The target was a phosphorelay protein from Campylobacter.

Target sequence: MLTFGRIAQIFFDEADMGLLKELETKYDFDVIDDFMTHFGVMSMSLEPLIVGLSKPEAFESSVGEILRIFRNLHSASKFLGLEPVAKFMGLCLNLCEGLNQAKSSDCVASDELVDWLLLAADQIESYRRNIDNDEVYFTIINPKLIKMPLELIKQS

Starting binder sequence: MSKSDLEELAEIIAGLDGEDAAEALRNYYESDSGARWKGLLLKNGAITEDDLLYYSEEVQEAIREYAQ

Folding the sequences together gives this model.
Amino acid sequence: MLTFGRIAQIFFDEADMGLLKELETKYDFDVIDDFMTHFGVMSMSLEPLIVGLSKPEAFESSVGEILRIFRNLHSASKFLGLEPVAKFMGLCLNLCEGLNQAKSSDCVASDELVDWLLLAADQIESYRRNIDNDEVYFTIINPKLIKMPLELIKQS
Amino acid sequence: MSKSDLEELAEIIAGLDGEDAAEALRNYYESDSGARWKGLLLKNGAITEDDLLYYSEEVQEAIREYAQ
């Protein structure tokens, strides 16, 4: 007999399922392990690369590797059905594609863009920790990230 | 490269300046572990052949081999 107690147990059990455990119901351990390791490498790489955007000698290579990070995380998070991560990665990717199109030999990233990307890197690391710690929900987007940077480059 | 080796790489990259970090990350993407992950994504349709054009021919071949 299906009762209110049994229905409540079903809802309670879903409320206890964390992000990592949910992935484990859908994918093999090797897939999840590779993703989390890959995510960790990329997430920890972002800060030095973003700082490199303000340095003329590192600017071009930093832009290239940041784009690669965002493309990879966007594709991987879409594949795994991690919609908040995928949407945020797509936003970051679009912004940095705009940077790549606007750049020239005499520019670096604007202070506004660097500051925004450093906050974005914190948000991305929070997403990684939400999964790694088997939390139930992803961290909401930092309100400061809602305002997109208006200026992408400055003259170096 | 093992999971623990990749975690050590991430910590090393975090301590580098931007140019050195970019080089280290590029070497990771061209590694066997990077190719294996991209091969899995390609096999499952998460990325396409056009996405492979960002890598060297040797890396593209490795990715395709893993995608089989």

All structures and binding effects described here were computed, not measured.

Against the starting design, which served as the reference, E19->D + L25->E + Y29->K + R36->Y was predicted to lose on binding. The variant had no reliable placement on the target. In the reference, binder L25 and Y29 lay against target I69, M42 and R68, while binder R36 formed a salt bridge with target D34. Putting charges on partly nonpolar surfaces while removing an ion pair was plausibly costly.

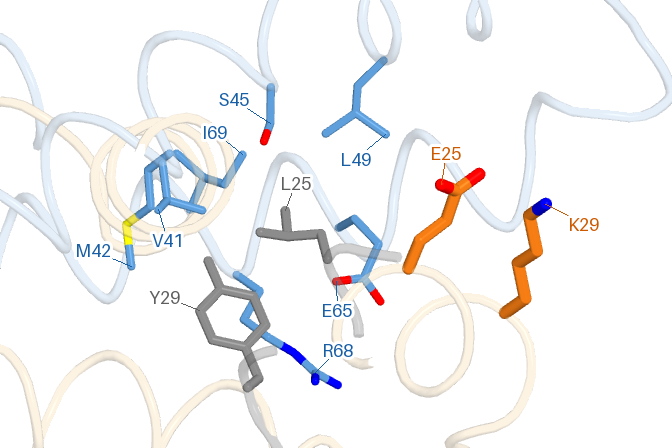
Y29->K and L25->E, overlaid on the reference pose near target M42, R68 and I69, with old side chains gray, new ones orange and target residues blue. Here and below, any dashes link polar atoms that lie close in one sampled model; the text goes by what most predictions agree on, which may be fewer bonds.

The binder bearing K3->E + R26->Q + L40->V + L41->I was predicted to engage the target less tightly than the reference, and its position was uncertain. Binder K3 and R26 had paired with target D33 and E65, and neither replacement retained the positive charge. The leucines of the binder's third helix had covered target V31 and A76, which β-branched side chains may have fitted less well.

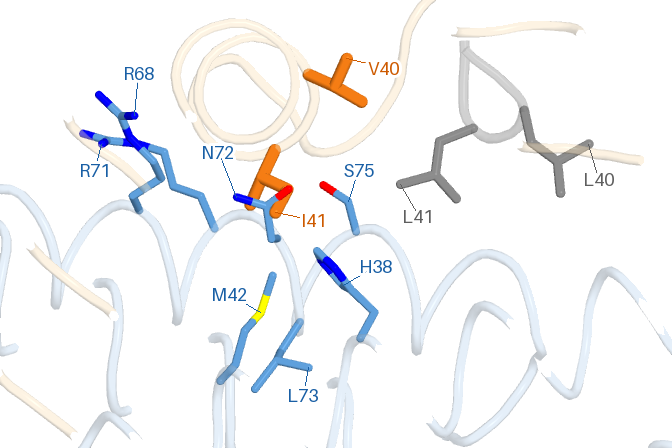
L41->I and L40->V, overlaid on the reference pose near target H38, N72 and S75.

In the K3->N + E19->H + A46->S + Y54->E variant, the computed bond with the target was about as strong as in the reference. Binder N3 replaced the salt bridge to target D33 with a hydrogen bond, and H19 only grazed target A58. Binder S46 exchanged packing on target F79 for a backbone hydrogen bond with S75, while E54 gave up the tyrosine's contacts for a salt bridge with target R68. New polar interactions apparently offset those lost, and the reference was retained.

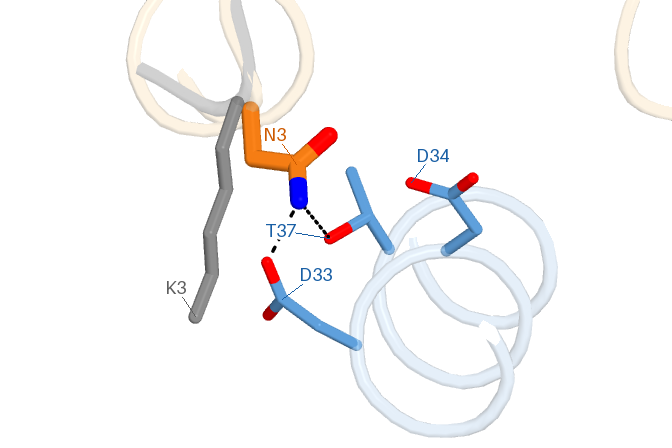
K3->N beside target D33, D34 and T37.

Against the reference, L6->I + A14->V was expected to lose on binding. No dependable pose emerged. In the binder's first helix, L6 had rested on target T37 and V41, and A14 on target M44. Both mutations preserved hydrophobicity but branched close to the backbone, which can crowd a close helical contact and is less favorable to the helix itself.

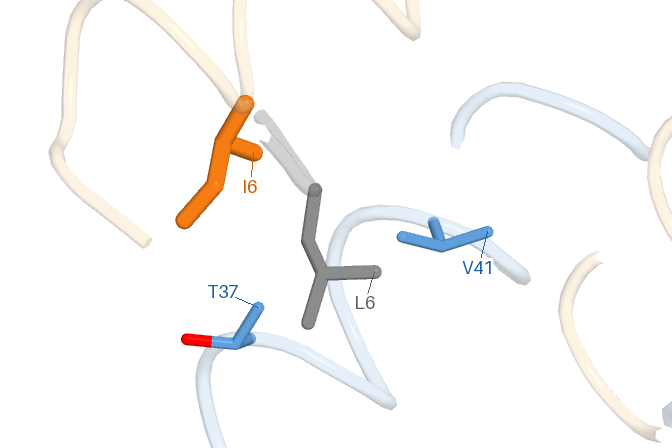
L6->I, overlaid on the reference pose beside target T37 and V41.

The binder bearing G45->E + Y54->D was predicted to hold the target about as tightly as the reference. Binder loop position 45 made no lasting contact in either form. Binder D54 merely brushed target R68, without the tyrosine's backbone hydrogen bond or its packing on R71, while binder L40 gained contact with target D34. The ring at 54 thus seemed dispensable in this setting, but neither mutation was kept.

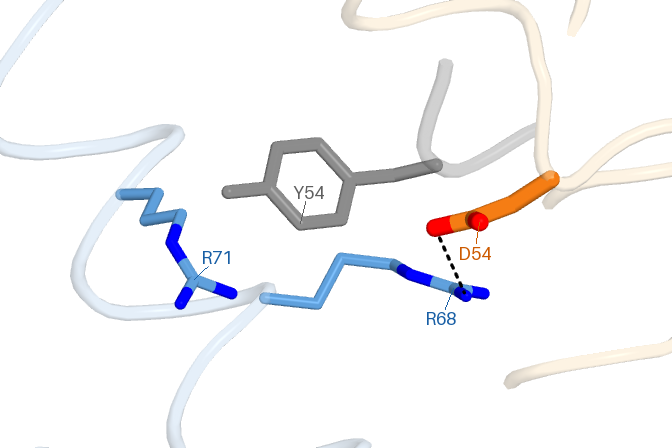
Y54->D beside target R68 and R71.

In the K3->Y + A10->D + L41->R + Y54->D variant, the modelled bond was weaker than in the reference, and the binder could not be placed reliably. Because D54 had just been tolerated, suspicion fell on the other mutations. Binder A10 had faced target V41 and M44, and binder L41 had faced target A76, all poor surroundings for a charge. The ion pair with target D33 was also forfeited.

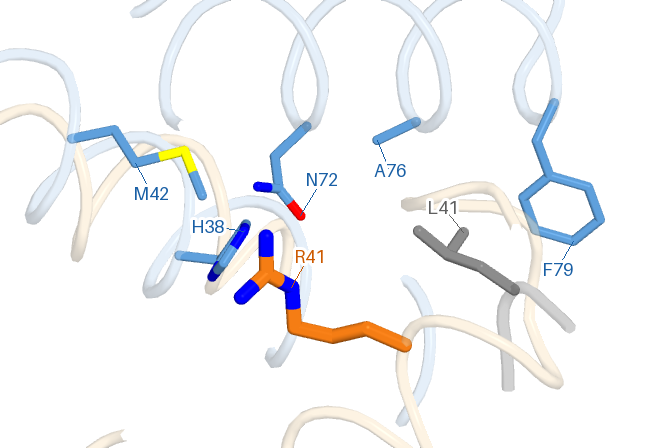
L41->R, overlaid on the reference pose near target N72, A76 and F79.

Against the reference, L25->I + Y55->Q was predicted to tie on binding. Binder I25 packed against target E65 instead of I69, and Q55 kept only a marginal contact with target R68. Binder Y54 gained packing on that arginine and W37 on target M42, perhaps in compensation. The reference stayed unchanged.

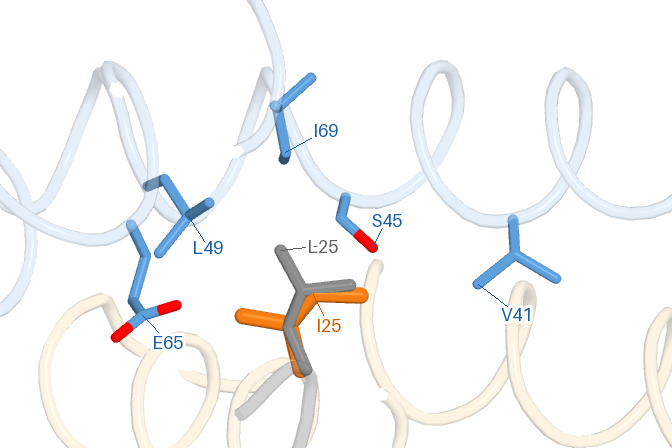
L25->I among target L49, E65 and I69.

The binder bearing L6->M + E11->K + A14->V + D17->E was expected to engage the target less tightly than the reference, and no pose could be trusted. Binder E11 and D17 had scarcely reached the target, whereas L6 and A14 had packed on target T37, V41 and M44. Altering the latter pair had again accompanied a loss, suggesting a shape requirement without showing which position imposed it.

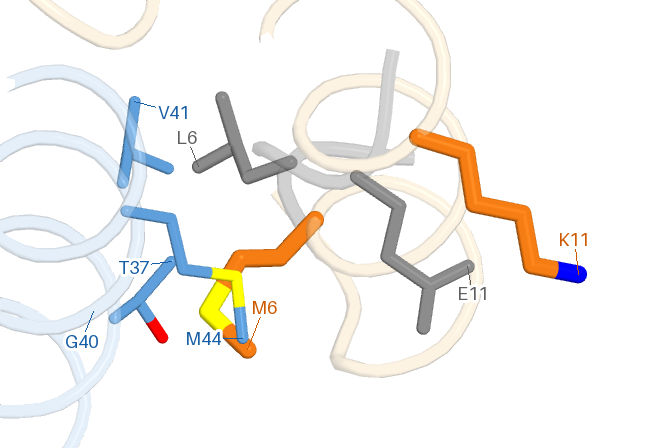
L6->M and E11->K near target T37, V41 and M44.

In the L6->A + A10->P + L40->P + A46->R variant, the predicted bond was weaker than in the reference. The arrangement of the complex was unresolved. Proline lacks the amide hydrogen needed within a helix, so it probably distorted the binder's first and third helices where they had met target V41, M44 and V31. Binder A6 also offered less surface to target T37, and R46 brought a charge to the position facing target F79.

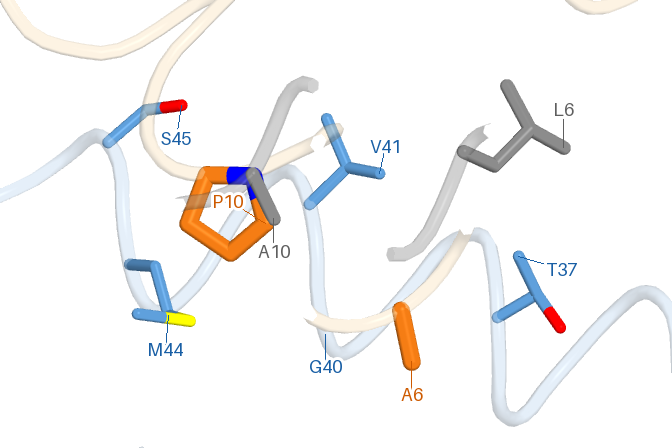
L6->A and A10->P, overlaid on the reference pose near target T37, V41 and M44.

Against the reference, A22->L + A46->I was computed to lose on binding, with no well-defined pose. Binder A22 had sat against target S61 and E65, and binder A46 against target F79. Since serine had been tolerated at 46, excess bulk at one or both sites was a reasonable explanation.

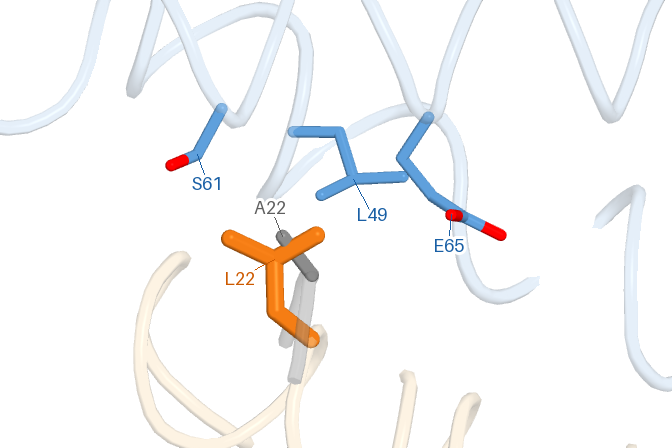
A22->L near target L49, S61 and E65.

The binder bearing A21->V + L25->I + R26->A + I47->K was predicted to grip the target less tightly than the reference. Its placement remained doubtful. Binder I25 had been tolerated before, and I47 had hardly met target S75. Likelier causes were crowding where binder A21 had fitted against target P48 and L49, or loss of the salt bridge from binder R26 to target E65.

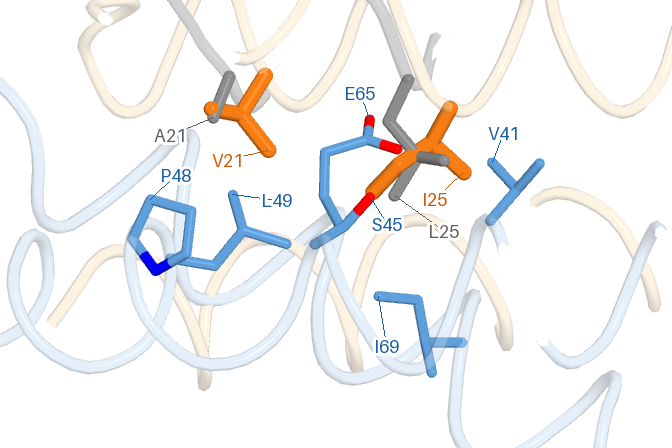
L25->I and A21->V, overlaid on the reference pose near target P48, L49 and I69.

In the G34->F + V59->I variant, the predicted bond was far stronger than in the reference. Binder G34, in the third helix, had made no stable contact, whereas F34 packed on target M42 and N72, taking over M42 from binder Y29. Binder L25 gained packing on target L49, and binder Y54 and Y55 gained hydrogen bonds to target R71 and N72, respectively. The ring plausibly filled unused space, and replacing glycine may have steadied the helix. Position 59 stayed clear of the target, although an indirect contribution could not be excluded. Both mutations were carried into the new reference.

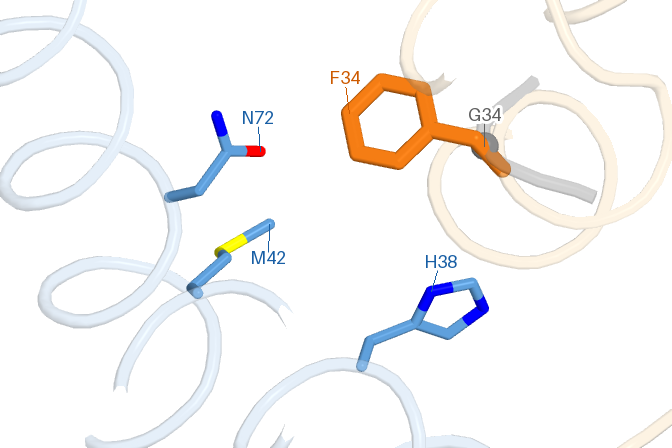
G34->F beside target H38, M42 and N72.

Against this reference, K3->Y + A10->F was predicted to lose on binding. Binder Y3 lacked the salt bridge to target D33. Binder F10 lay on target G40, V41 and M44, but neighboring L6 and A14 lost their packing on V41 and M44. The larger ring may have propped the first helix away, a cost that new contacts from the third helix apparently did not repay.

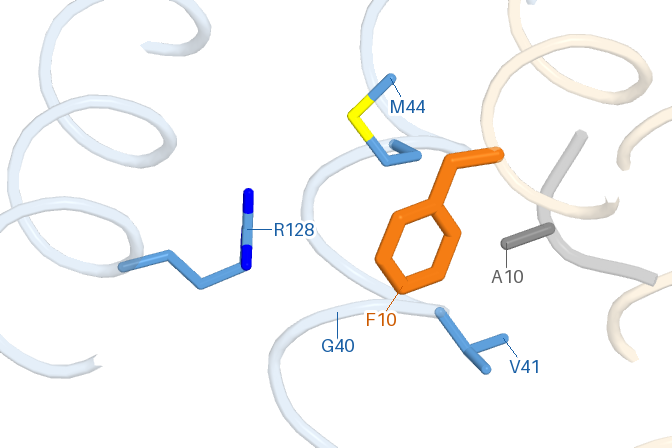
A10->F against target G40, V41 and M44.

The binder bearing A14->Y + Y28->S + S33->Q + F34->L was expected to engage the target far less tightly than the reference, and it found no credible pose. Binder Y28 had hydrogen-bonded to target H38 and covered H38, V41 and M42, a span beyond the reach of serine. The ring of F34 was removed too, while Y14 added bulk opposite target M44. Any of these could have contributed.

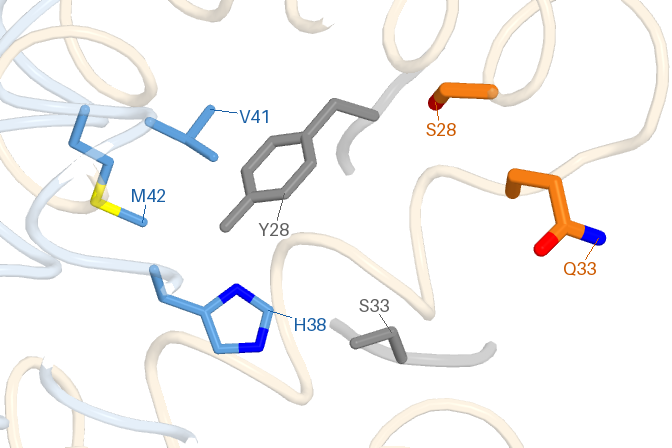
Y28->S and S33->Q, overlaid on the reference pose near target H38, V41 and M42.

In the L25->M + Y28->F + Y29->L + Y54->F variant, the computed bond was far weaker than in the reference. Binder M25 still packed on target L49, and L29 on target R68. However, binder F28 lost the hydrogen bond to target H38 and the contact with M42, and F54 lost those hydrogen bonds that tyrosine had made to target R68 and R71. A new salt bridge from binder E30 to target R68 did not rescue it. Earlier tolerance at 54 pointed tentatively toward the hydroxyl of Y28, though no variant isolated it.

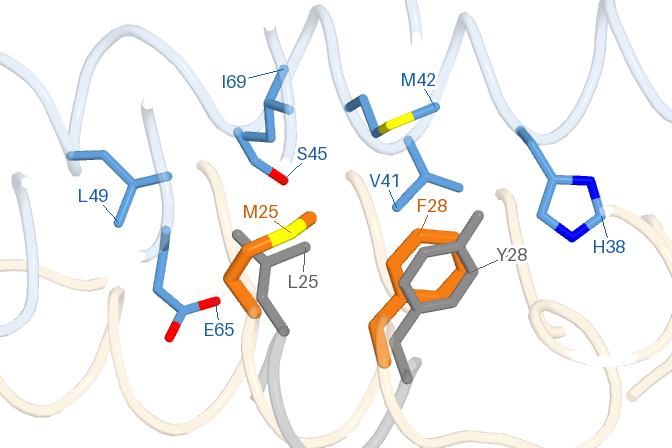
L25->M and Y28->F near target H38, V41, L49 and E65.

Against the reference, E11->V + L16->W + L25->Y + A46->T was predicted to lose heavily on binding. The binder shifted on the target. Its W16 packed on target E47, P48 and V51, its Y25 hydrogen-bonded to target E65 but left L49, and its T46 met target S75 instead of F79. Binder V11 made no lasting contact, while K3 and L6 lost target D33 and T37. The large rings may have made their contacts at the expense of the overall fit.

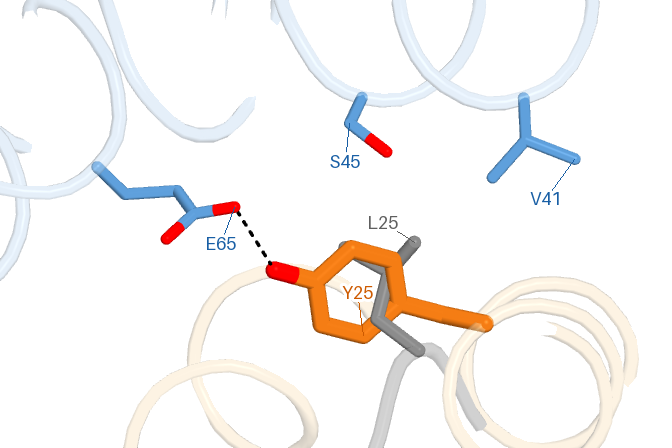
L25->Y near target V41, S45 and E65, with the reference binder overlaid on the new pose.

The binder bearing A35->S + K38->M + S56->P + E58->D was predicted to engage the target more tightly than the reference. The mutated residues' own contacts did not explain this: S35 and D58 made no persistent ones, M38 gave up a hydrogen bond to target N72, and P56 only skimmed target R68. Elsewhere, binder E11 packed on target M44, L25 packed on target E65, and Y29 hydrogen-bonded to E65, although some packing was lost, including that of binder F34 on target M42. Loop stiffening by proline was one possible cause. The whole set was carried forward.

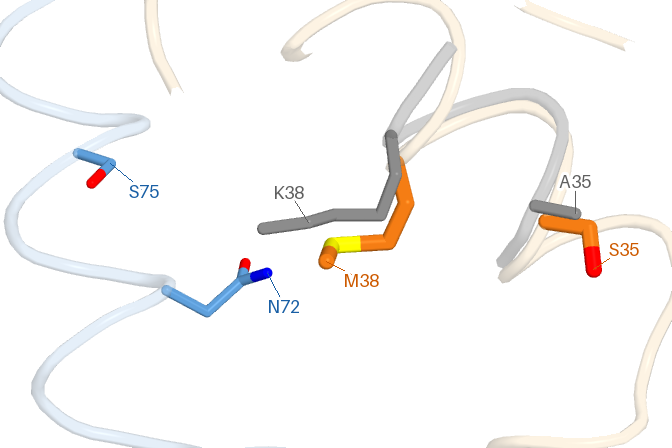
K38->M and A35->S near target N72 and S75.

This variant, combining G34->F + V59->I with A35->S + K38->M + S56->P + E58->D, was the best overall. It had a confidently modelled interface and far stronger predicted binding than the starting design.

Final binder sequence: MSKSDLEELAEIIAGLDGEDAAEALRNYYESDSFSRWMGLLLKNGAITEDDLLYYPEDIQEAIREYAQ

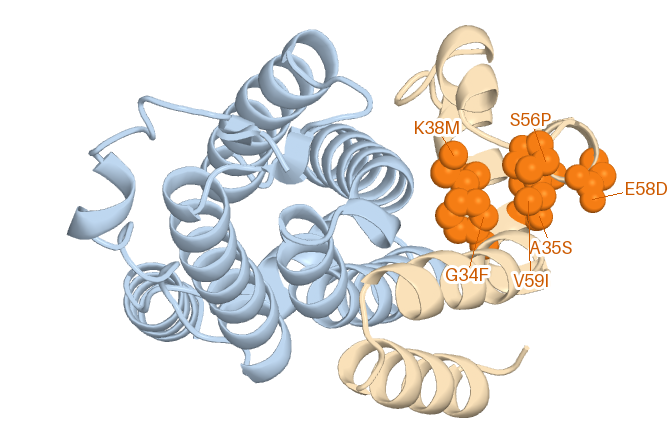
The final complex, with the target pale blue, the binder pale orange and side chains that differ from the start as orange spheres.

The predictions favored a binder that covered the target's helical face with closely fitted side chains, although grouped mutations left individual contributions uncertain. Small residues were favored at binder positions 10 and 14 against target V41 and M44, and at 21, 22 and 46. Leucines at binder 6, 25, 40 and 41 covered target T37, L49, V31 and F79, with isoleucine tolerated at 25. The aromatic center comprised binder Y28 and W37 around target H38, and Y29 against target E65 and R68. Phenylalanine at binder 34 accompanied the large gain, although its packing on target M42 did not persist.

Around this center, the predictions favored lysine or a hydrogen-bonding asparagine at binder 3 opposite target D33, and retained arginine at 36 opposite target D34. Binder Y54 hydrogen-bonded to target R68 and R71, though acidic residues had been tolerated there in the starting design. The predictions disfavored charges on nonpolar patches, prolines within the contacting helices, bulk at the snug alanine sites, and removal of Y28's ring or hydroxyl.